One aspartate stands out in this site, an acid on a surface otherwise studded with lysines. The protein that carries it, the target here, is an anti-sigma factor antagonist from Oceanotoga; proteins of this family bind anti-sigma factors and so free sigma factors to act. The binder is an 84-residue helical miniprotein.

Target sequence: MKCEYEQKLDNKVLLVKISGDFDVYFHKQIKDDLNTAIEREGSRYIILDFKNLNYIDSSGLGSLISLIKNTSSLSKKLCIISPKSNILKIFALTKLDQVLTIFKDYEEALKSYELN

Starting binder sequence: SYFETLMELIEALPNLEREDQLRALDLLEDFFEKMEYFAVRREKIEEEGGRDEELERLDEAQEKYYQEAEEEMQYFLKRAKENQ

In silico complex, binder last:
């Protein structure tokens, strides 16, 4: 399980690449690290890159909900890019795709936010 | 079912006022964490050769939690309908 953080576009965007499994064993660490970064950094756009995320369980989904709450409280935008099809199916089955902003890739997110 | 109520609340989040949205998100976060907690706890009891009494206690705790959570979900669902 690995999170890599990158400031982009003159620190307007915090890009977080999440790799491995987002599950009961790692969800609190990932959540705490992400919430700390979101609160500390001035970036108004938080982009979670799920390209290399292989698995998420219900505790990981709970941590995503925590991130939705925190970014909303700080008036920041949160999106997910490049989720694999199995992750998308989990979002659809749980209806989280209706409250998560999901884009195909980084370029689509920038276009949607008018940051390109 | 409890899962159906959960999904209804997630769909209704946009119809809640901001303060209620944040409180509902707290509830949803906890519910998802508890789902995994109960699943992992059950698996561990079974792997360790746990007794039927331990499993019954877990089932009772899970049911009590789900009933209480559903009541809160229904409260927010009612508020979402009032805003439509």
């Amino acid at each position: 399980m690995k999170c890599e953080y990158e400031q982009k576009l003159d620190n307007k965007v915090l890009l977080v690449k999440i790799s491995g499994d987002f599950d009961v064993y790692f969800h609190k660490q990932i959540k705490d690290d992400l919430n700390t970064a979101i609160e500390r950094e001035g970036s108004r756009y938080i982009i979670l890159d799920f390209k290399n995320l292989n698995y998420i369980d219900s505790s990981g989904l709970g941590s995503l909900i925590s991130l939705i709450k925190n970014t909303s409280s700080l008036s920041k935008k949160l999106c997910i890019i490049s989720p694999k099809s199995n992750i998308l199916k989990i979002f659809a089955l749980t209806k989280l795709d209706q409250v998560l902003t999901i884009f195909k890739d980084y370029e689509e997110a920038l276009k949607s936010y008018e940051l390109n | 079912s409890y899962f159906e109520t959960l999904m209804e609340l997630i769909e209704a989040l946009p119809n809640l006022e901001r303060e209620d949205q944040l409180r509902a998100l707290d509830l949803l976060e906890d519910f998802f964490e508890k789902m995994e907690y109960f699943a992992v706890r059950r698996e561990k009891i079974e792997e360790e050769g746990g007794r039927d009494e331990e499993l019954e206690r877990l089932d009772e705790a899970q049911e009590k939690y789900y009933q209480e959570a559903e009541e809160e979900m229904q409260y927010f669902l009612k508020r979402a309908k009032e805003n439509q």

The aspartate is D57 of the target, beside the serines S58 and S59. The lysines are K31, K69 and K95, and between them lie greasy patches formed by L61, I65, L96 and V99. The starting binder covered this surface with its first two helices. In helix 1, M7, I10 and E11 met K95. In helix 2, L22, L25 and D26 met K69, F32 sat in the middle against S58, L61, G62, I65 and T94, and E36 and V40 reached the end near D57 and V24.

Structures and binding effects alike came from a prediction model; they are reasonable guesses, and nothing was measured.

Step 1: L22R + D26Y

Both mutations fell in helix 2 of the binder, facing target K69. L22 had rested its greasy side chain on that lysine, and D26 had formed a salt bridge with it. With the pair in place, binding was predicted to be far weaker, and the running best stayed as it was. The model no longer placed the binder with confidence, so no new contacts can be read. A likely reason is charge: R22 would bring a second positive group towards K69, while Y26 could not replace the lost acid. The two mutations were not separated.

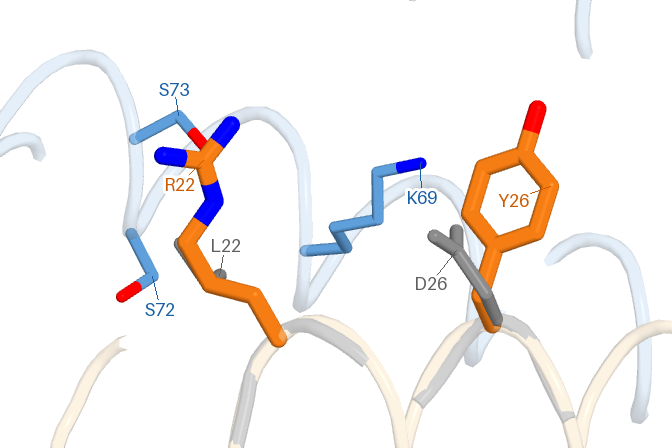
Close-up of L22R + D26Y, laid onto the earlier design's pose, with the old side chains in gray, the new ones in orange and target residues K69, S72 and S73 in blue. Throughout, dashed lines are the polar contacts of just the one model drawn; the text follows the consensus of the predictions, so the two can differ.

Step 2: E36H

E36 sat near the end of helix 2, against V24, D57 and S59 of the target. Its backbone and its side chain each hydrogen-bonded to S58, but its negative charge lay close to that of D57. For E36H the predicted effect was strongly negative, and the mutation was dropped. Again the model gave no trustworthy placement. Histidine's bulky ring may suit this spot poorly, though without a reliable pose that remains a guess.

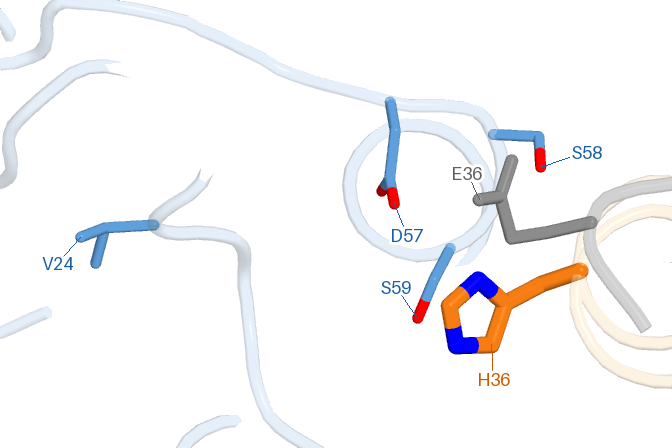
Close-up of E36H with target residues V24, D57, S58 and S59.

Step 3: E36Q

The same glutamate was next replaced by glutamine, which has nearly the same size and shape but no charge. Predicted affinity fell, less severely than with histidine, and E36 was kept. Q36 held on to the contacts with V24, D57 and S59 and both kinds of hydrogen bond to S58, and it added a hydrogen bond to D57. Far away in helix 1, F3 lost its contact with target T94. The local contacts do not explain the decline; they show only that removing the like charge was not enough by itself.

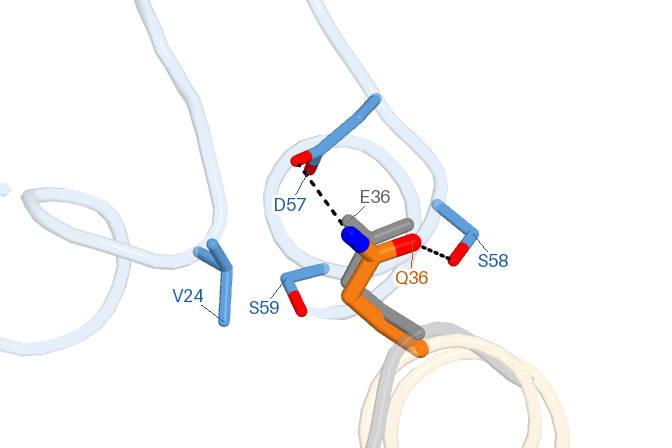
Close-up of E36Q with target residues V24, D57, S58 and S59.

Step 4: I10Q

I10, in helix 1, lay against K95, L96 and V99 of the target, one of the greasier parts of the site. Replacing it with glutamine was predicted to diminish binding greatly, so the isoleucine remained. The model could not settle on a pose for the variant. The probable cause is polarity: glutamine is similar in length but gains little from sitting against L96 and V99, where isoleucine is at home.

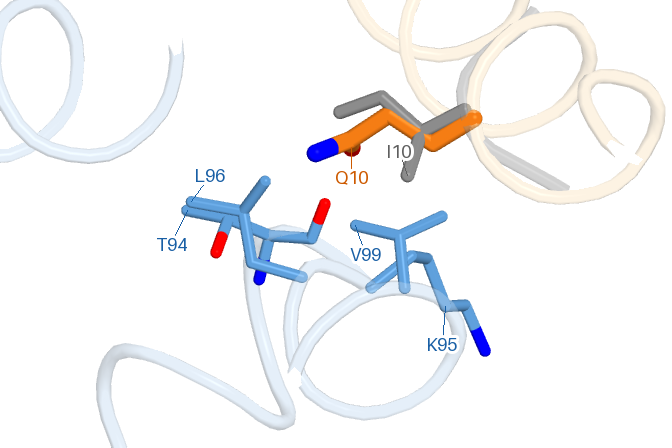
Close-up of I10Q, laid onto the earlier design's pose, with target residues T94, K95, L96 and V99.

Step 5: S1G

S1 was the first residue of the binder, in a loop, and made no lasting contact with the target. With S1G, the modelled interaction got stronger, and the mutation was carried forward into the running best. G1 did not touch the target either, and the only recorded change in contacts was a loss, that of F32 against G62. Nothing at the interface accounts for the gain.

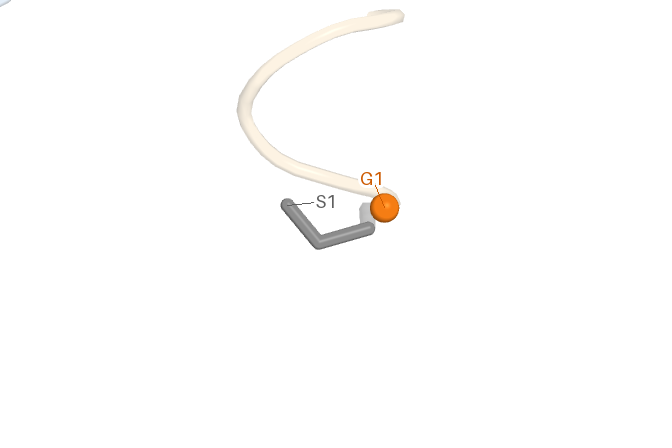
Close-up of S1G, where no target residue is close enough to be drawn.

Step 6: V40F

V40 sat towards the far end of helix 2 and touched only V24 of the target. The mutation V40F, made on the running best with G1, was predicted to boost binding, and F40 was kept. The new side chain covered both V24 and Y25. Phenylalanine's larger, aromatic surface probably lets it bury more of this greasy corner than valine could. The side chain of E36 lost its hydrogen bond to S58 in the same model, evidently without cancelling the predicted benefit.

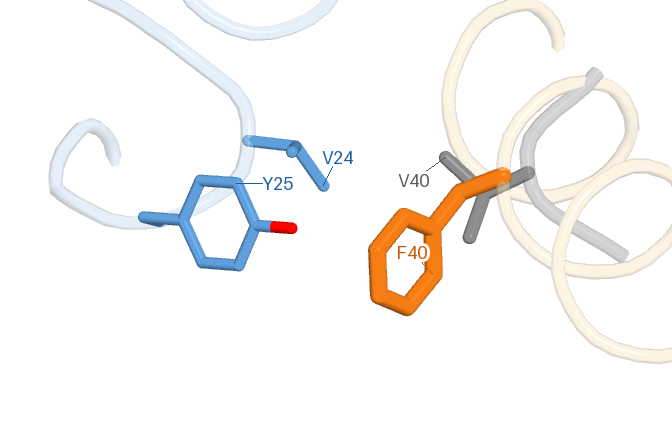
Close-up of V40F with target residues V24 and Y25.

Step 7: E36G + Q62R

Two mutations were made together. E36 still lay against V24, D57 and S59, with its acid near D57 and its backbone hydrogen-bonded to S58. Q62, in helix 3, had no steady contact with the target. The pair was predicted to bind more tightly, and both changes entered the running best. G36 kept the backbone hydrogen bond to S58 and gave up the side-chain contacts, while R62 remained clear of the target. Nearby, E29 gained a hydrogen bond to S66 but lost its contact with G62, and M35 came to rest on S58.

Glycine may have helped by removing both the bulk and the negative charge beside D57; glutamine, which removed only the charge, had done worse. Since Q62R was never tried alone, the credit cannot be assigned.

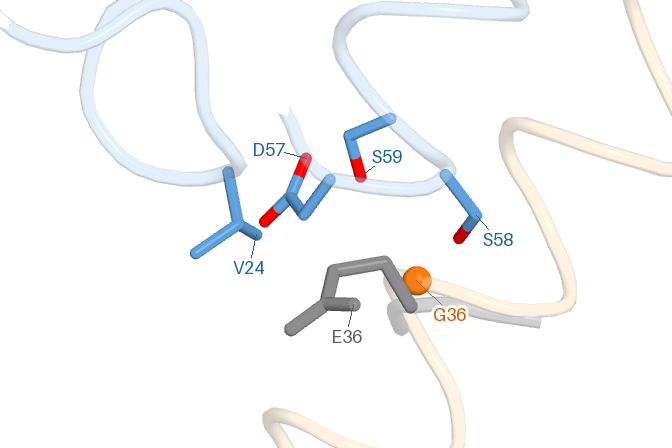
Close-up of E36G with target residues V24, D57, S58 and S59.

Step 8: E11D + G36R

This step shortened one acid and filled the space at position 36. E11, in helix 1, paired with K95 in a salt bridge, and G36 met the target only through its backbone bond to S58. Predicted affinity dropped steeply, and neither mutation was kept. Yet the contacts looked respectable: D11 still paired with K95, and R36 formed a salt bridge with D57 while touching V24 and S59 and keeping the backbone bond. E29 regained G62 but lost its hydrogen bond to S66, and M35 left S58. Bulk at position 36 may again have been unwelcome, even with a charge that suits D57, but the part played by E11D is unknown.

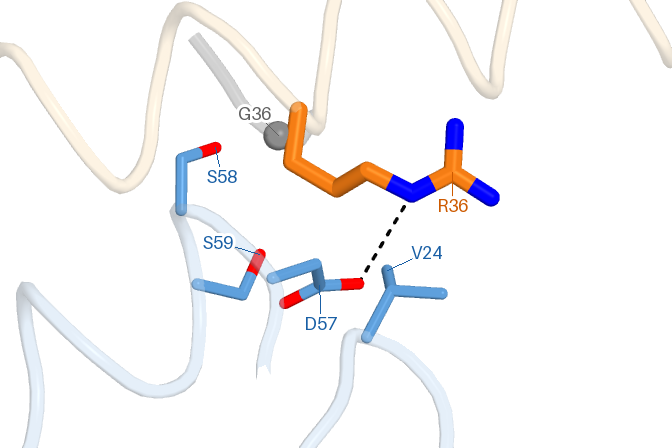
Close-up of G36R with target residues V24, D57, S58 and S59.

Step 9: M7I

M7, in helix 1, lay over K95 of the target. Exchanging it for isoleucine left predicted affinity about where it was, so the running best did not change. I7 touched T94 as well as K95, but E11 lost its salt bridge with K95. A small greasy gain and a lost charge pair may simply have offset each other.

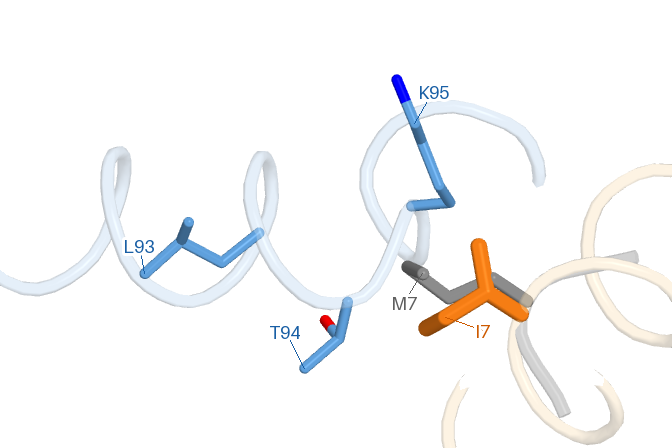
Close-up of M7I with target residues L93, T94 and K95.

Step 10: E29S

E29 sat mid-way along helix 2, where it formed salt bridges with K31 and K69, lay against I65 and S66, and hydrogen-bonded to S66. When serine took its place, the predicted effect was positive, and S29 joined the running best. Its side chain hydrogen-bonded to the backbone of G62 and stayed against I65 and S66. Elsewhere L22 settled on K69, and E33 gained a hydrogen bond to S63. The small polar side chain probably fits closely against this serine- and glycine-rich stretch, which would make up for two lost salt bridges.

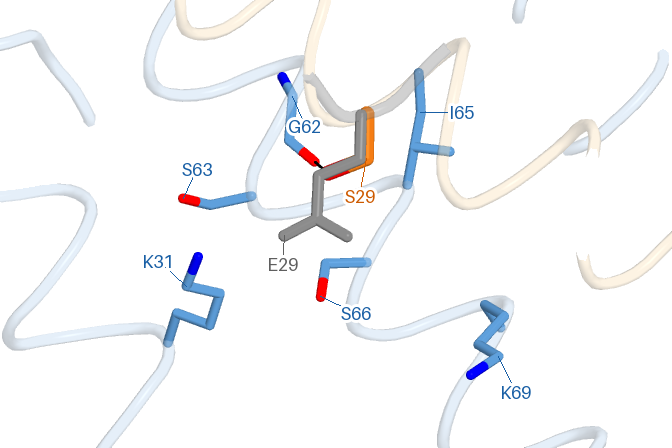
Close-up of E29S with target residues K31, G62, S63, I65, S66 and K69.

Step 11: M35R

M35, in helix 2, only grazed S58 of the target. Its replacement by arginine was predicted to make no real difference, and methionine stayed. R35 lay more fully against S58 but formed no salt bridge or hydrogen bond with the target. A contact this marginal probably matters little whichever side chain makes it.

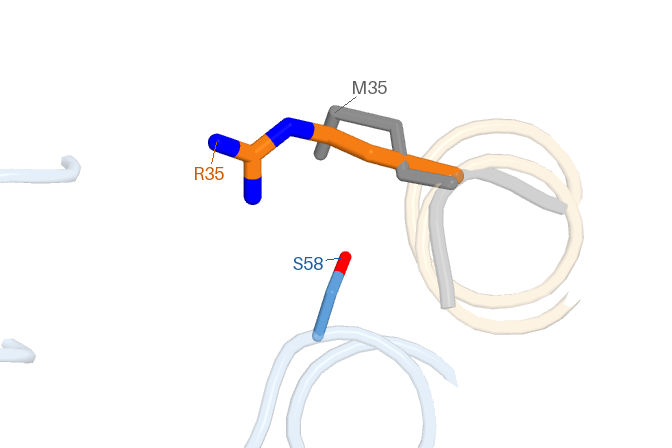
Close-up of M35R with target residue S58.

Step 12: M7I + R51G

M7I returned, now on the running best with S29, alongside R51G. M7 still rested on K95, and R51, in a loop, made no lasting contact with the target. The modelled interaction was neither clearly stronger nor clearly weaker, and both mutations were set aside. I7 again reached T94 and K95 while E11 lost its salt bridge; G51 stayed away from the target. The same trade at K95 could explain the balance.

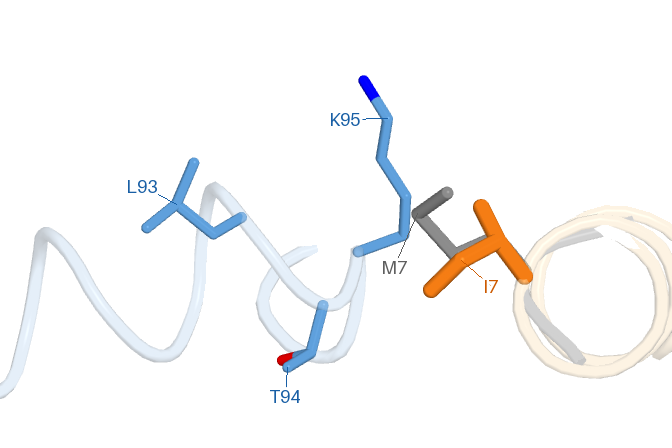
Close-up of M7I with target residues L93, T94 and K95.

Step 13: M7I

Here M7I was made alone on that same running best, with M7 lying against K95 as before. Predicted affinity held steady, and the methionine was retained. The contacts changed just as they had earlier, with T94 gained by I7 and the E11 to K95 salt bridge lost. Both side chains are greasy and of broadly similar size, which fits the lack of a clear preference.

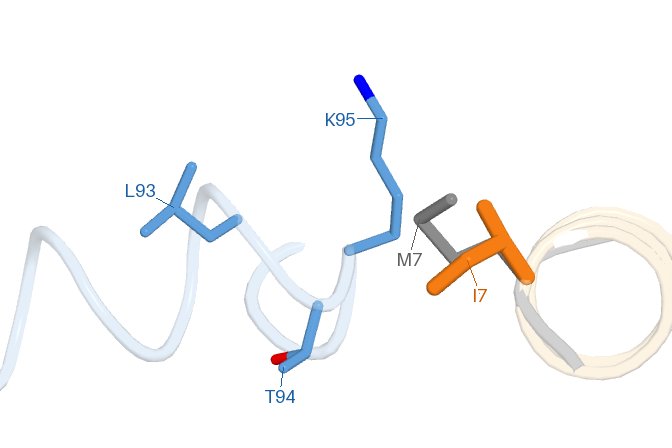
Close-up of M7I with target residues L93, T94 and K95.

Step 14: E56R

E56 lay in helix 3, away from the target, and its mutation to arginine reversed a charge there. No meaningful change in binding was predicted, and the glutamate stayed. R56 made no steady contact either, so a neutral result is unsurprising.

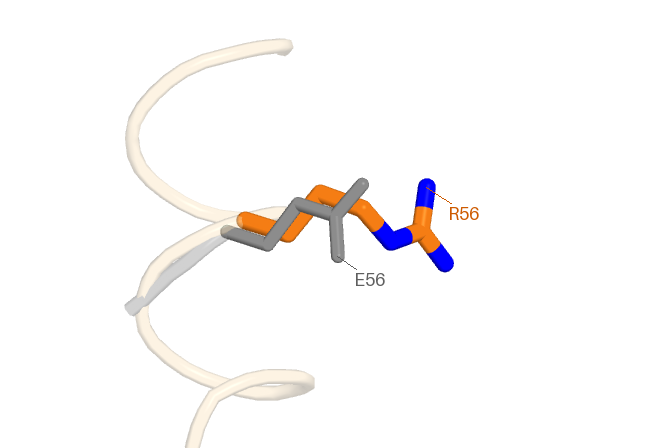
Close-up of E56R, where no target residue is close enough to be drawn.

Step 15: M7I + L13I

Two helix 1 residues changed at once: M7, resting on K95, and L13, which lightly touched V99. The pair was predicted to bind about as well as the running best, which therefore stood. I7 met T94 and K95, I13 lay more firmly against V99, and E11 once more lost its salt bridge. Each swap kept a greasy side chain in place, so a small net effect is plausible.

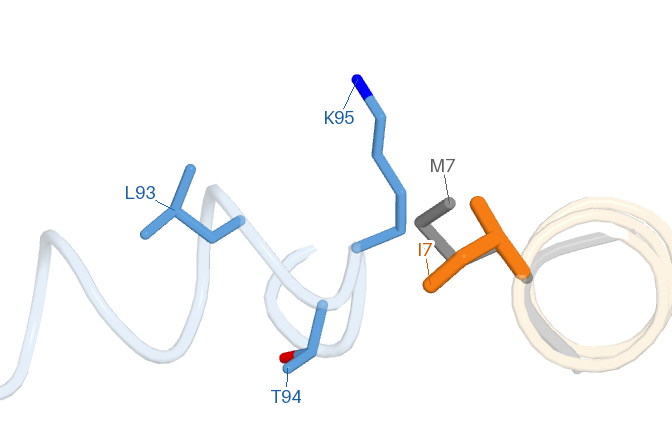
Close-up of M7I with target residues L93, T94 and K95.

Step 16: R18H + E43D

R18, near the start of helix 2, hydrogen-bonded through its side chain to both the backbone and the side chain of S72. E43, further along the helix, had no steady target contact. With both mutated, predicted affinity was essentially unchanged, and neither was adopted. H18 merely brushed S72, and D43 stayed clear of the target. The lost hydrogen bonds may be worth little here, though an offsetting effect of E43D cannot be excluded.

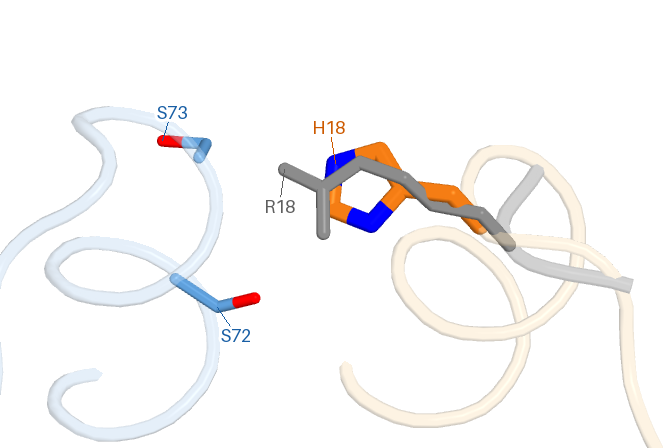
Close-up of R18H with target residues S72 and S73.

The final design

The running best after the last step carried S1G, E29S, E36G, V40F and Q62R, and was predicted to bind far more tightly than the starting binder.

Final binder sequence: GYFETLMELIEALPNLEREDQLRALDLLSDFFEKMGYFAFRREKIEEEGGRDEELERLDEAREKYYQEAEEEMQYFLKRAKENQ

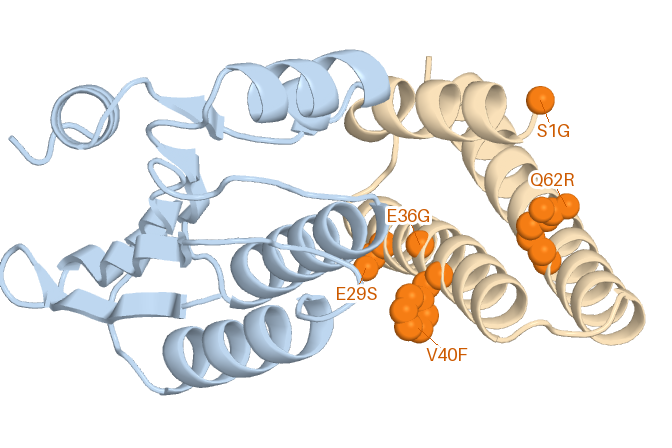
The whole final complex, with the target in pale blue, the binder in pale orange and the side chains that differ from the start as orange spheres.

What this target wants from a binder

The predictions favor a helix laid across the groove between K69 and V24, with a second helix covering K95. In the final model F32 holds the center, against L61, G62, I65 and T94, and L25 and L28 add greasy contact with I65; none of these three was tested by mutation. Position 10 should stay greasy, since glutamine there was predicted to be very costly. Position 7 accepts methionine or isoleucine equally.

Near K69, a greasy residue at 22 and an acid at 26 look sensible, though they were only tested together. Acids at 11 and 33 pair with K95 and K31, but the pair at K95 was repeatedly lost alongside M7I without a predicted penalty. Position 29 favored a small polar serine over a glutamate with two salt bridges, so more charge pairs are not always better.

Beside D57, position 36 seems best left small: histidine and glutamine were predicted to be worse than glutamate, and arginine fared badly in company with E11D, while glycine did well in company with Q62R. Position 40 favors a large aromatic side chain over V24 and Y25. What to avoid, on this evidence, is a polar residue against L96 and V99, positive charge facing K69, and bulk next to D57.